Q: The target is bacterial ribosome-recycling factor, with this sequence: MSERTLKNFQEKSGKTLDYLREKLKKLRTGRANPSLVEDLAVAAYGSKMELKNLATINVPEPRLIVIQPWDQSVIPTIEKAILTSNLNLTPQTDKEIIRITIPQLTTERRQDLVKVLRSELEETRVRVRGFRREAIEMLEQEKKSGEISEDLERRLKNDLQRMVEKMNEEIEQIGKHKEQELNEV

The starting minibinder is: SIEEIAEEVIEKLPPEARKIMRKELEEAKKEGDSDQEILDILMNALSGMKDIEEGRRTFKALISIMQKLQ

This is the structural model for those sequences.
């Protein structure tokens, strides 16, 4: 019962952090990242394949993606897939590689993205606070019903507080890292 | 069989890539994945290879397997 209560908090909070990471990963910051193109569908070898399976994808500079296909013969096919996608990216092909330059953010766009970032972080903190409240209520009910002792309830509440502090630290670090990305480009 | 071909390909890889691919292959075998699912898992693991020439050899082997399954 009490073990399940803390496990449930950990599971809900962990999923909420995963959701935060996913949303921020898709936030276009003007910084090059393999994730921008790695899942692009490319029709090659009689099959529909993801770009990451057809090529190495590197980011040698903050706004440059370099794609090196395992097989040079599929370069035109990859180029076409990029151009016909909704990514709004323009590939530049050298004989064996494809280069993509990511446009720099305007100051106005950067400021808008920082606002979105801060809103997402706060929403995540609110959700974690809600899960904490639910877990506390469950522990108090378990003590009242006699399922756990007063000493066990106190220890579990202390464990929960440490878990919450860890979650808030992770949220802060996610936010700092993403804000640095926004300010550097 | 895909397992025999996968083992042959894995033996030719550098040590770190070999470890990654064996881990993926063993996990797929435990899950009872089909030959196509195993191939997809190995193709996805290819992105973890750092040596471009070994990656090209591995890619060609995996494409050959894919075409034989069709």
């Amino acid at each position: 019962m009490s073990e399940r209560t803390l496990k449930n908090f950990q599971e809900k909070s962990g999923k909420t952090l995963d959701y935060l990471r996913e949303k921020l990963k898709k936030l276009r910051t003007g910084r090059a990242n393999p994730s921008l193109v790695e899942d692009l569908a490319v029709a090659a070898y009689g099959s529909k394949m993801e770009l990451k399976n057809l090529a190495t994808i590197n980011v040698p500079e903050p706004r440059l993606i370099v794609i090196q296909p395992w097989d040079q013969s599929v370069i035109p096919t990859i180029e076409k897939a990029i151009l016909t996608s909704n990514l709004n990216l323009t590939p530049q092909t050298d004989k064996e590689i494809i280069r993509i330059t990511i446009p720099q953010l305007t100051t106005e766009r950067r400021q808008d993205l920082v606002k979105v970032l801060r809103s997402e972080l706060e929403e995540t903190r609110v959700r974690v606070r809600g899960f904490r409240r639910e877990a506390i209520e469950m522990l108090e009910q378990e003590k009242k019903s006699g399922e756990i002792s007063e000493d066990l309830e106190r220890r579990l509440k202390n464990d929960l507080q440490r878990m919450v502090e860890k979650m808030n630290e992770e949220i802060e670090q996610i936010g700092k890292h993403k804000e640095q990305e926004l300010n550097e480009v | 069989s895909i397992e025999e071909i996968a083992e042959e390909v894995i033996e030719k890889l550098p040590p770190e890539a070999r470890k990654i691919m064996r881990k993926e292959l063993e996990e797929a075998k435990k899950e009872g994945d089909s030959d196509q699912e195993i191939l997809d898992i190995l193709m996805n693991a290819l992105s973890g290879m750092k040596d471009i020439e070994e990656g090209r050899r591995t890619f060609k082997a995996l494409i050959s397997i894919m075409q034989k399954l069709q």

A: Every structure and outcome here is computed rather than measured, with each design judged at its predicted interface.

Q: The starting design is the first reference. Assuming the L46A/S47A/Q70E variant were built, would it be expected to bind the target better?

A: Probably not; it is predicted to fall far short. In the reference, binder Leu46 rests against target Trp70, Ser47 grazes target Lys52, and Gln70 grazes target Tyr45 and Gly46. The variant has no reliable placement on the target. Shortening Leu46 plausibly uncovers the tryptophan, but the three swaps can't be separated.

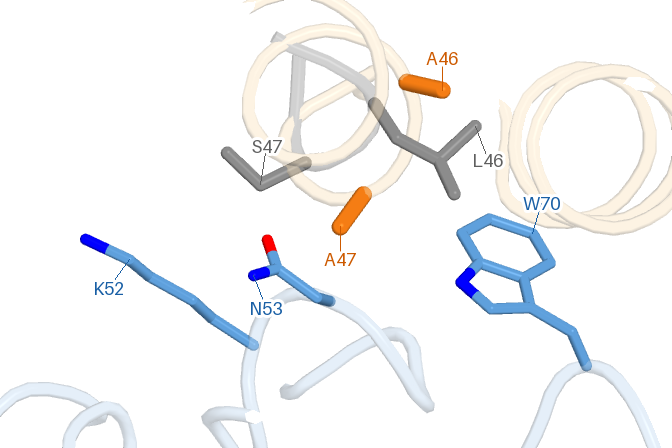
S47A and L46A, laid onto the reference pose near target Lys52, Asn53 and Trp70, with old side chains gray, new ones orange and target residues blue. The close-ups each come from a single predicted structure, whose polar contacts are dashed; a bond that most other predictions lack is treated as absent in the text.

Q: Quick sanity check on L46F/I52V/M66E: predicted gain, loss, or wash?

A: A large loss, with no dependable binding pose. Binder Leu46 and Ile52 both lie against target Trp70 in the reference, and Met66 meets target Tyr45 and Ser47. The swaps reshape the tryptophan's surroundings and put a charge where a nonpolar chain sat. Either could be responsible.

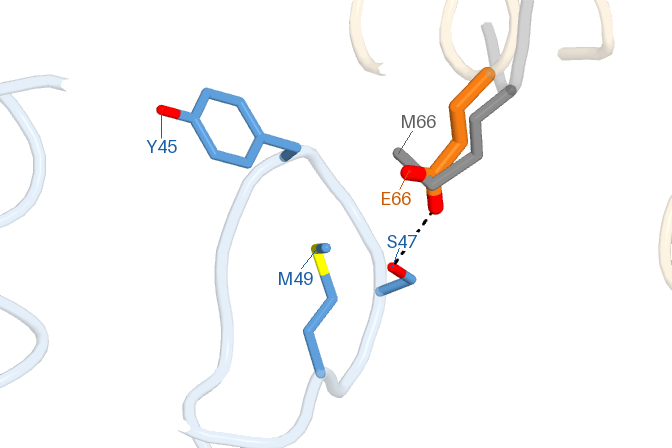
M66E beside target Tyr45, Ser47 and Met49.

Q: Say whether I52N/F59Y/I63L hurts or helps predicted binding.

A: It hurts badly, leaving the binder's placement uncertain. All three positions are on the binder's fourth helix, where Ile52 touches target Trp70, Phe59 spans target Tyr45, Leu54 and Trp70, and Ile63 meets target Tyr45 and Met49. This largely hydrophobic patch may tolerate a new amide, hydroxyl or branching pattern poorly, though no single swap is isolated.

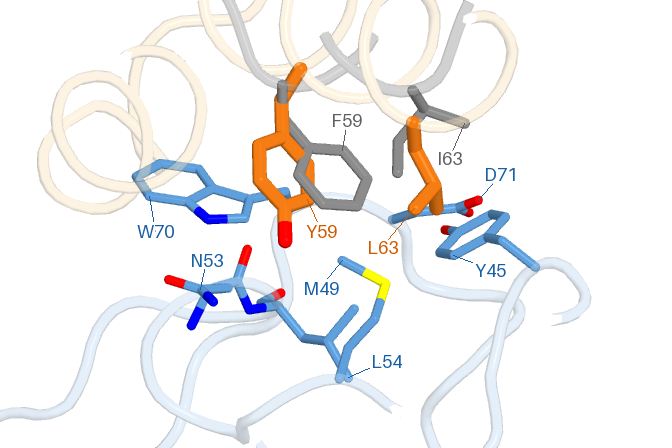
F59Y and I63L, laid onto the reference pose near target Tyr45, Met49, Leu54 and Trp70.

Q: Would T58L be expected to beat the reference?

A: Probably not; they'd be about even. Neither threonine nor leucine at binder position 58 keeps steady contact with the target. Elsewhere, binder Arg56 gains a salt bridge to target Glu96, while Ile52 leaves target Trp70 and Met66 leaves target Ser47. These shifts may offset each other, and the swap is not kept.

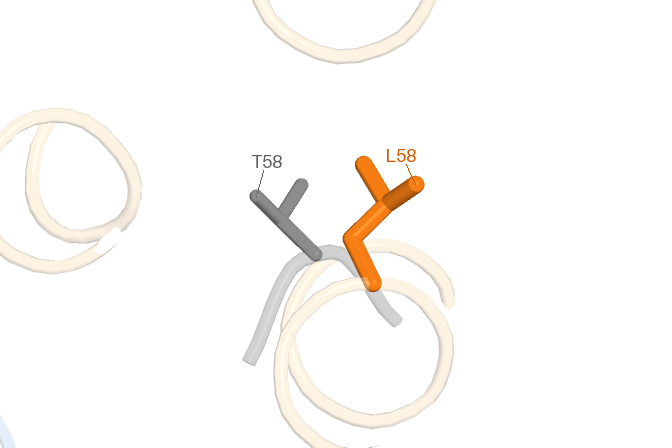
T58L, with no target residue close enough to draw.

Q: And L46R/S47N/M66L: gain, loss, or wash in the prediction?

A: A heavy loss, and the complex can't be modelled with confidence. Charged arginine replaces the binder leucine next to target Trp70. Binder position 47, at the fringe by target Lys52, also grows, and the methionine against target Tyr45 and Ser47 becomes branched. Losing the leucine is a reasonable suspicion, but only that.

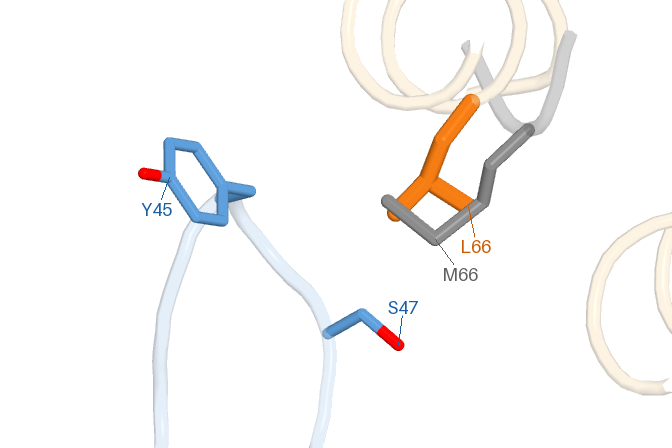
M66L beside target Tyr45 and Ser47.

Q: Does F59L hurt or help the modelled binding?

A: It hurts severely. The binder loses its clear pose when the ring lying against target Tyr45, Leu54 and Trp70 is removed. Leucine is still hydrophobic, so greasiness alone seems insufficient here. A flat ring probably fits this aromatic neighborhood in a way that a branched chain cannot.

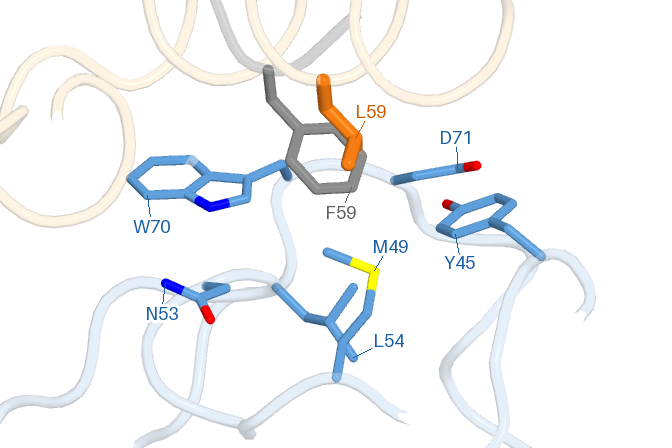
F59L among target Tyr45, Leu54, Trp70 and nearby residues.

Q: If M43I/L46F/F59V were built, would it be expected to outbind the reference?

A: Probably not; it is predicted to be far worse, with no trustworthy pose. Binder Met43 normally touches target Asn53, while Leu46 and Phe59 both meet target Trp70. Valine removes the ring at 59, as leucine does, which might be enough to explain the result. The other two swaps can't be judged separately.

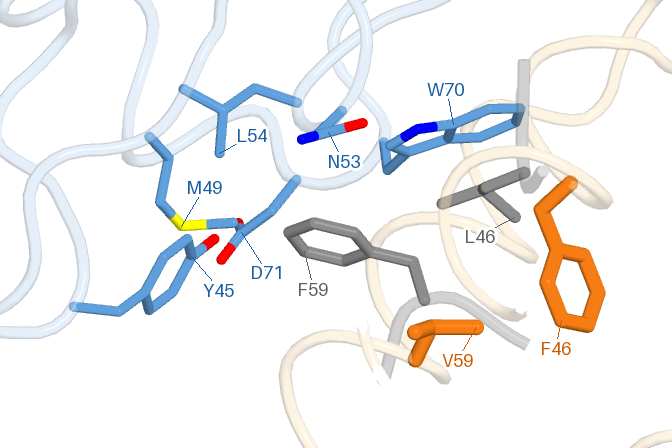
F59V and L46F, laid onto the reference pose near target Tyr45, Leu54 and Trp70.

Q: Quick check on I52L/I63V/M66A: predicted gain, loss, or wash?

A: A large loss, with the binder's position unresolved. The swaps reshape binder Ile52 beside target Trp70, trim Ile63 beside target Tyr45 and Met49, and cut back Met66 beside target Tyr45 and Ser47. All remain nonpolar, so together they may simply leave the surfaces fitting too loosely.

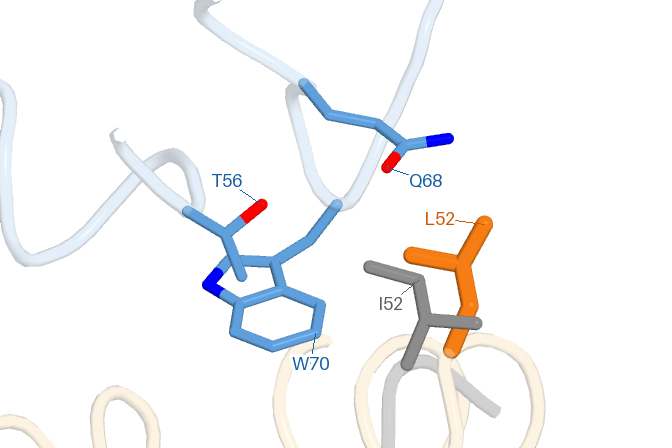
I52L near target Thr56, Gln68 and Trp70.

Q: Say whether Q67M hurts or helps predicted binding.

A: Neither. Binder position 67, near the end of the fourth helix, makes no lasting target contact as glutamine or methionine. A more hydrophobic side chain presumably earns little with nothing to lie against. The starting design remains the reference.

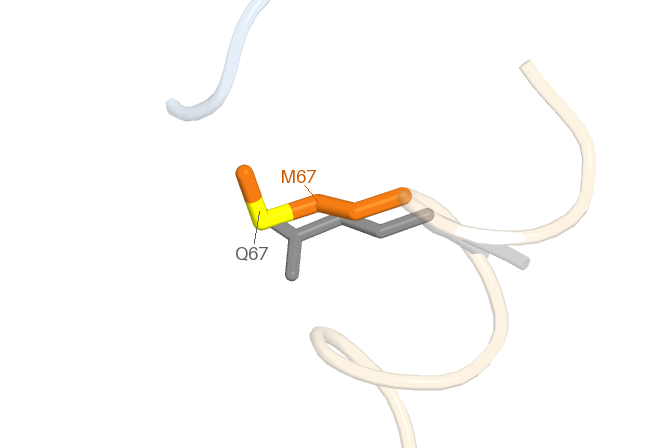
Q67M, with no target residue close enough to draw.

Q: Assuming R56W were built, would it be expected to beat the reference?

A: Probably not; it is predicted to fall far short. Binder Arg56 lies along target Trp70 and hydrogen-bonds to its backbone, whereas the variant finds no convincing pose. Arginine offers a long, flexible chain with a polar tip, and a rigid indole probably can't reproduce that arrangement.

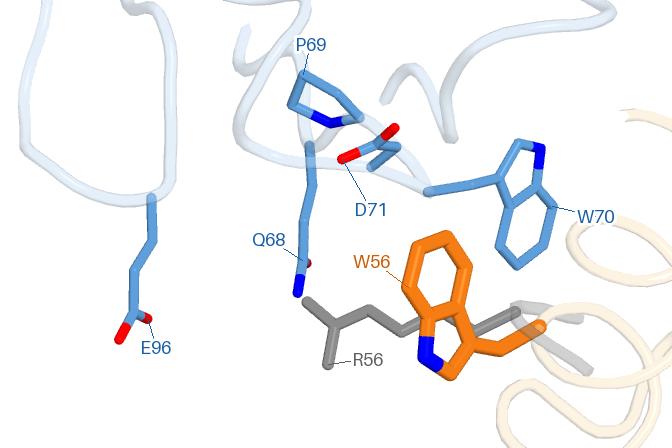
R56W near target Pro69, Trp70, Asp71 and Glu96.

Q: What about D40L: predicted gain, loss, or wash?

A: A large gain. Asp40, on the binder's third helix, has no steady target contact, but leucine there settles against target Asn53. Along the same helix, Gln36 gains a hydrogen bond to target Ser47, Met43 reaches target Met49, and Asn44 meets target Lys52.

In exchange, binder Ile52 loosens from target Trp70, Arg56 loses its hydrogen bond to that residue's backbone, and Met66 leaves target Tyr45. Replacing a charge that is costly to bury may let the third helix sit more snugly. The D40L design becomes the reference.

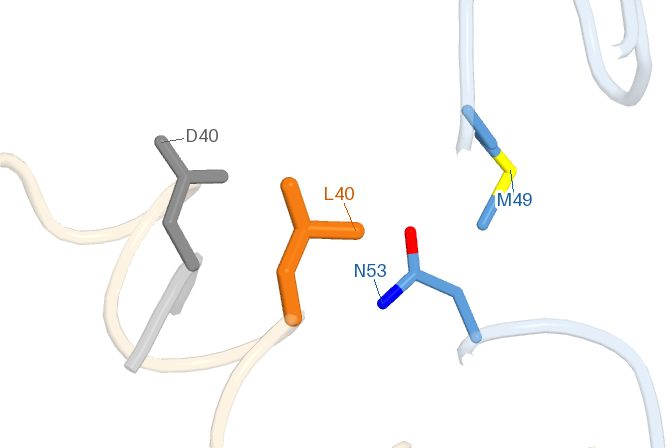
D40L beside target Met49 and Asn53.

Q: On that reference, does L40E/R56Q/F59Q hurt or help predicted binding?

A: It hurts greatly, and no reliable pose remains. Binder Leu40, against target Asn53, turns acidic. Arg56, which here touches target Trp70 and forms a salt bridge with Glu96, loses its charge. Phe59 gives up the ring that meets target Tyr45, Leu54, Trp70 and Asp71. Each change could plausibly contribute.

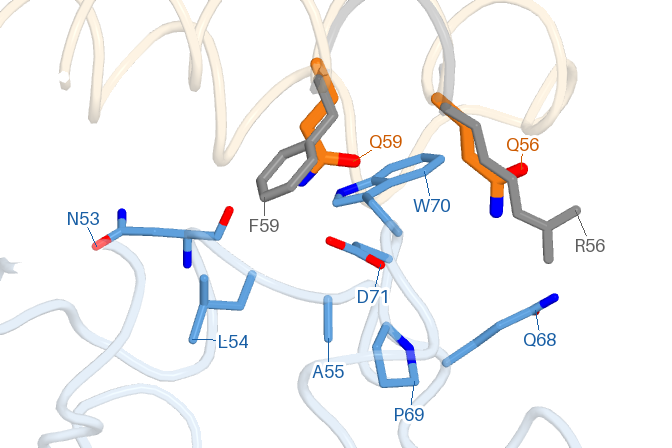
F59Q and R56Q, laid onto the reference pose near target Asn53, Leu54, Trp70 and Asp71.

Q: Would V9A/Q36K/G48K be expected to bind better than the reference?

A: Probably not; it is predicted to be far worse. Lysine at binder position 36 still hydrogen-bonds to target Ser47, as glutamine does, and binder positions 9 and 48 have no steady target contact before or after. The contacts don't explain this loss.

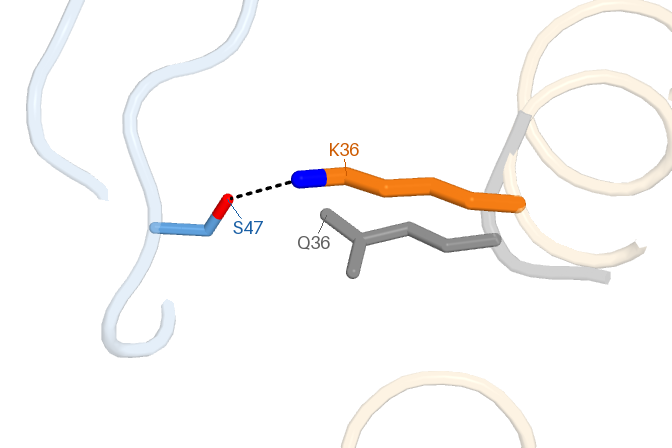
Q36K beside target Ser47.

Q: Quick sanity check on F59H: predicted gain, loss, or wash?

A: A wash. Histidine keeps binder position 59 against target Trp70 and gives up the contacts with Tyr45, Leu54 and Asp71. It adds a hydrogen bond to the backbone of target Asn53, and the backbone of binder Leu40 also bonds to that asparagine. A flat ring plus new polar contacts may compensate in a way leucine couldn't, though leucine was tried on the starting design. The reference keeps Phe59.

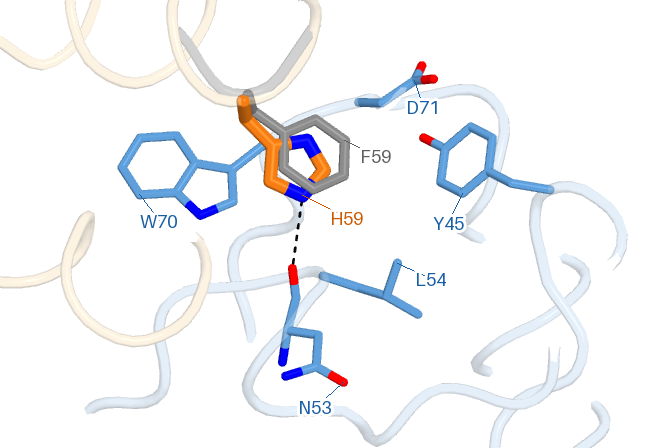
F59H among target Tyr45, Asn53, Leu54, Trp70 and Asp71.

Q: Say whether S47M hurts or helps the computed binding.

A: It hurts. Binder Ser47 only brushes target Thr56 and Trp70, while methionine makes fuller contact with Thr56. That added contact doesn't account for a loss. Perhaps the longer chain is awkward to accommodate at this edge.

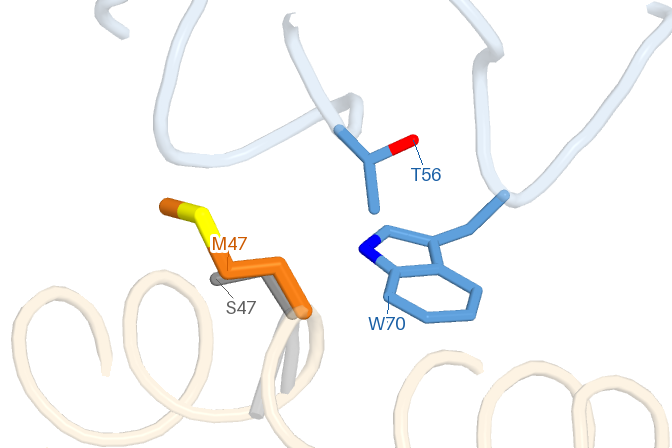
S47M near target Thr56 and Trp70.

Q: If G55V were built, would it be expected to beat the reference?

A: Probably not; it is predicted to fall far short. Binder Gly55 just skims target Trp70. Valine presses against it, and binder Gln67 also gains contact with target Tyr45. The new contacts don't explain the drop, but valine may crowd the tryptophan, and its branching is not ideal in a helix.

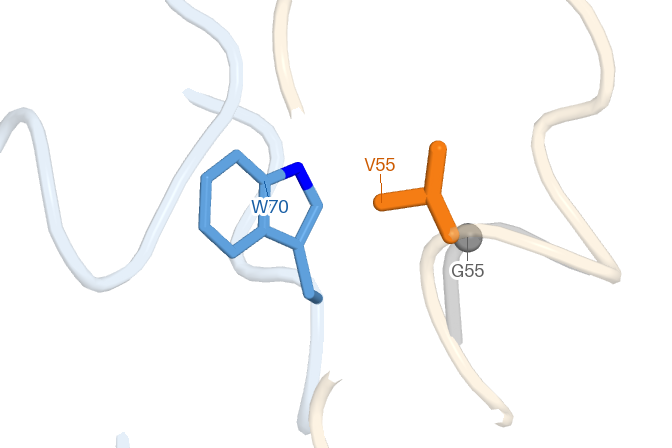
G55V beside target Trp70.

Q: And I52F/M66F/Q67M: predicted gain, loss, or wash?

A: A gain. Binder Ile52 only grazes target Gln68 and Trp70, whereas phenylalanine lies against both and against Thr56. Binder position 66 moves from target Met49 to Ser47, and Met67 rests on target Tyr45, which glutamine only brushes. Binder Arg56 regains its hydrogen bond to the backbone of target Trp70, and Gln70 forms one to the backbone of target Tyr45. The bond from binder Gln36 to target Ser47 is lost.

Larger nonpolar side chains seem to fill out both ends of the fourth helix. None can take the credit alone, and Q67M by itself is neutral on the starting design. All three are carried forward.

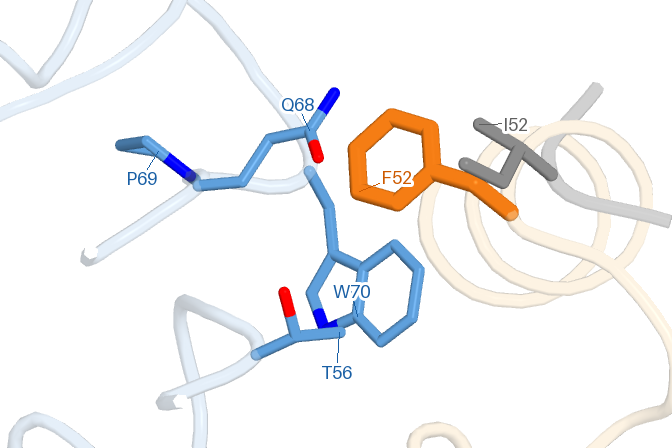
I52F near target Thr56, Gln68, Pro69 and Trp70.

Q: Which design comes out best overall?

A: The one carrying D40L/I52F/M66F/Q67M. It has a confidently modelled interface and is predicted to bind far better than the start.

Its sequence is: SIEEIAEEVIEKLPPEARKIMRKELEEAKKEGDSDQEILLILMNALSGMKDFEEGRRTFKALISIFMKLQ

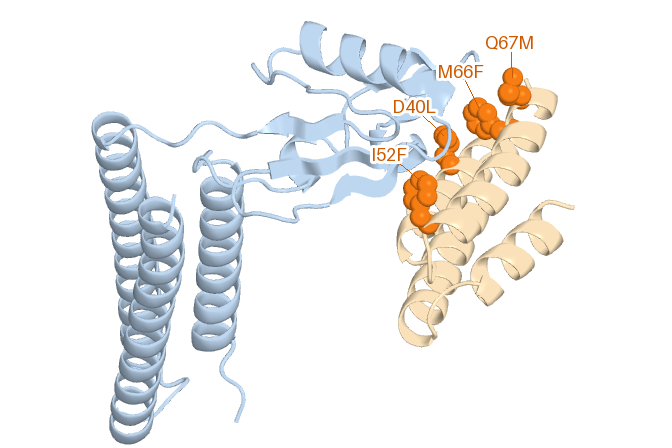
The whole final complex, with the target pale blue, the binder pale orange and the side chains that differ from the start as orange spheres.

Q: What does this target want from a binder?

A: The predictions favor close, mostly nonpolar cover for target Trp70 and Tyr45. Binder Leu46, Phe52 and Arg56 surround the tryptophan, with the arginine also bonding to its backbone. Position 59 does best with a flat ring, either phenylalanine, which reaches both target aromatics, or histidine. Binder Ile63, Phe66 and Met67 cover the stretch around target Tyr45, Ser47 and Met49, although their separate contributions are untested.

On the binder's third helix, the predictions favor leucine over aspartate at 40, joining Met43 and Asn44 against target Asn53. They argue against an aliphatic chain at binder position 59, tryptophan at 56, and added bulk at 47 or 55, where small residues fare better despite touching the target less.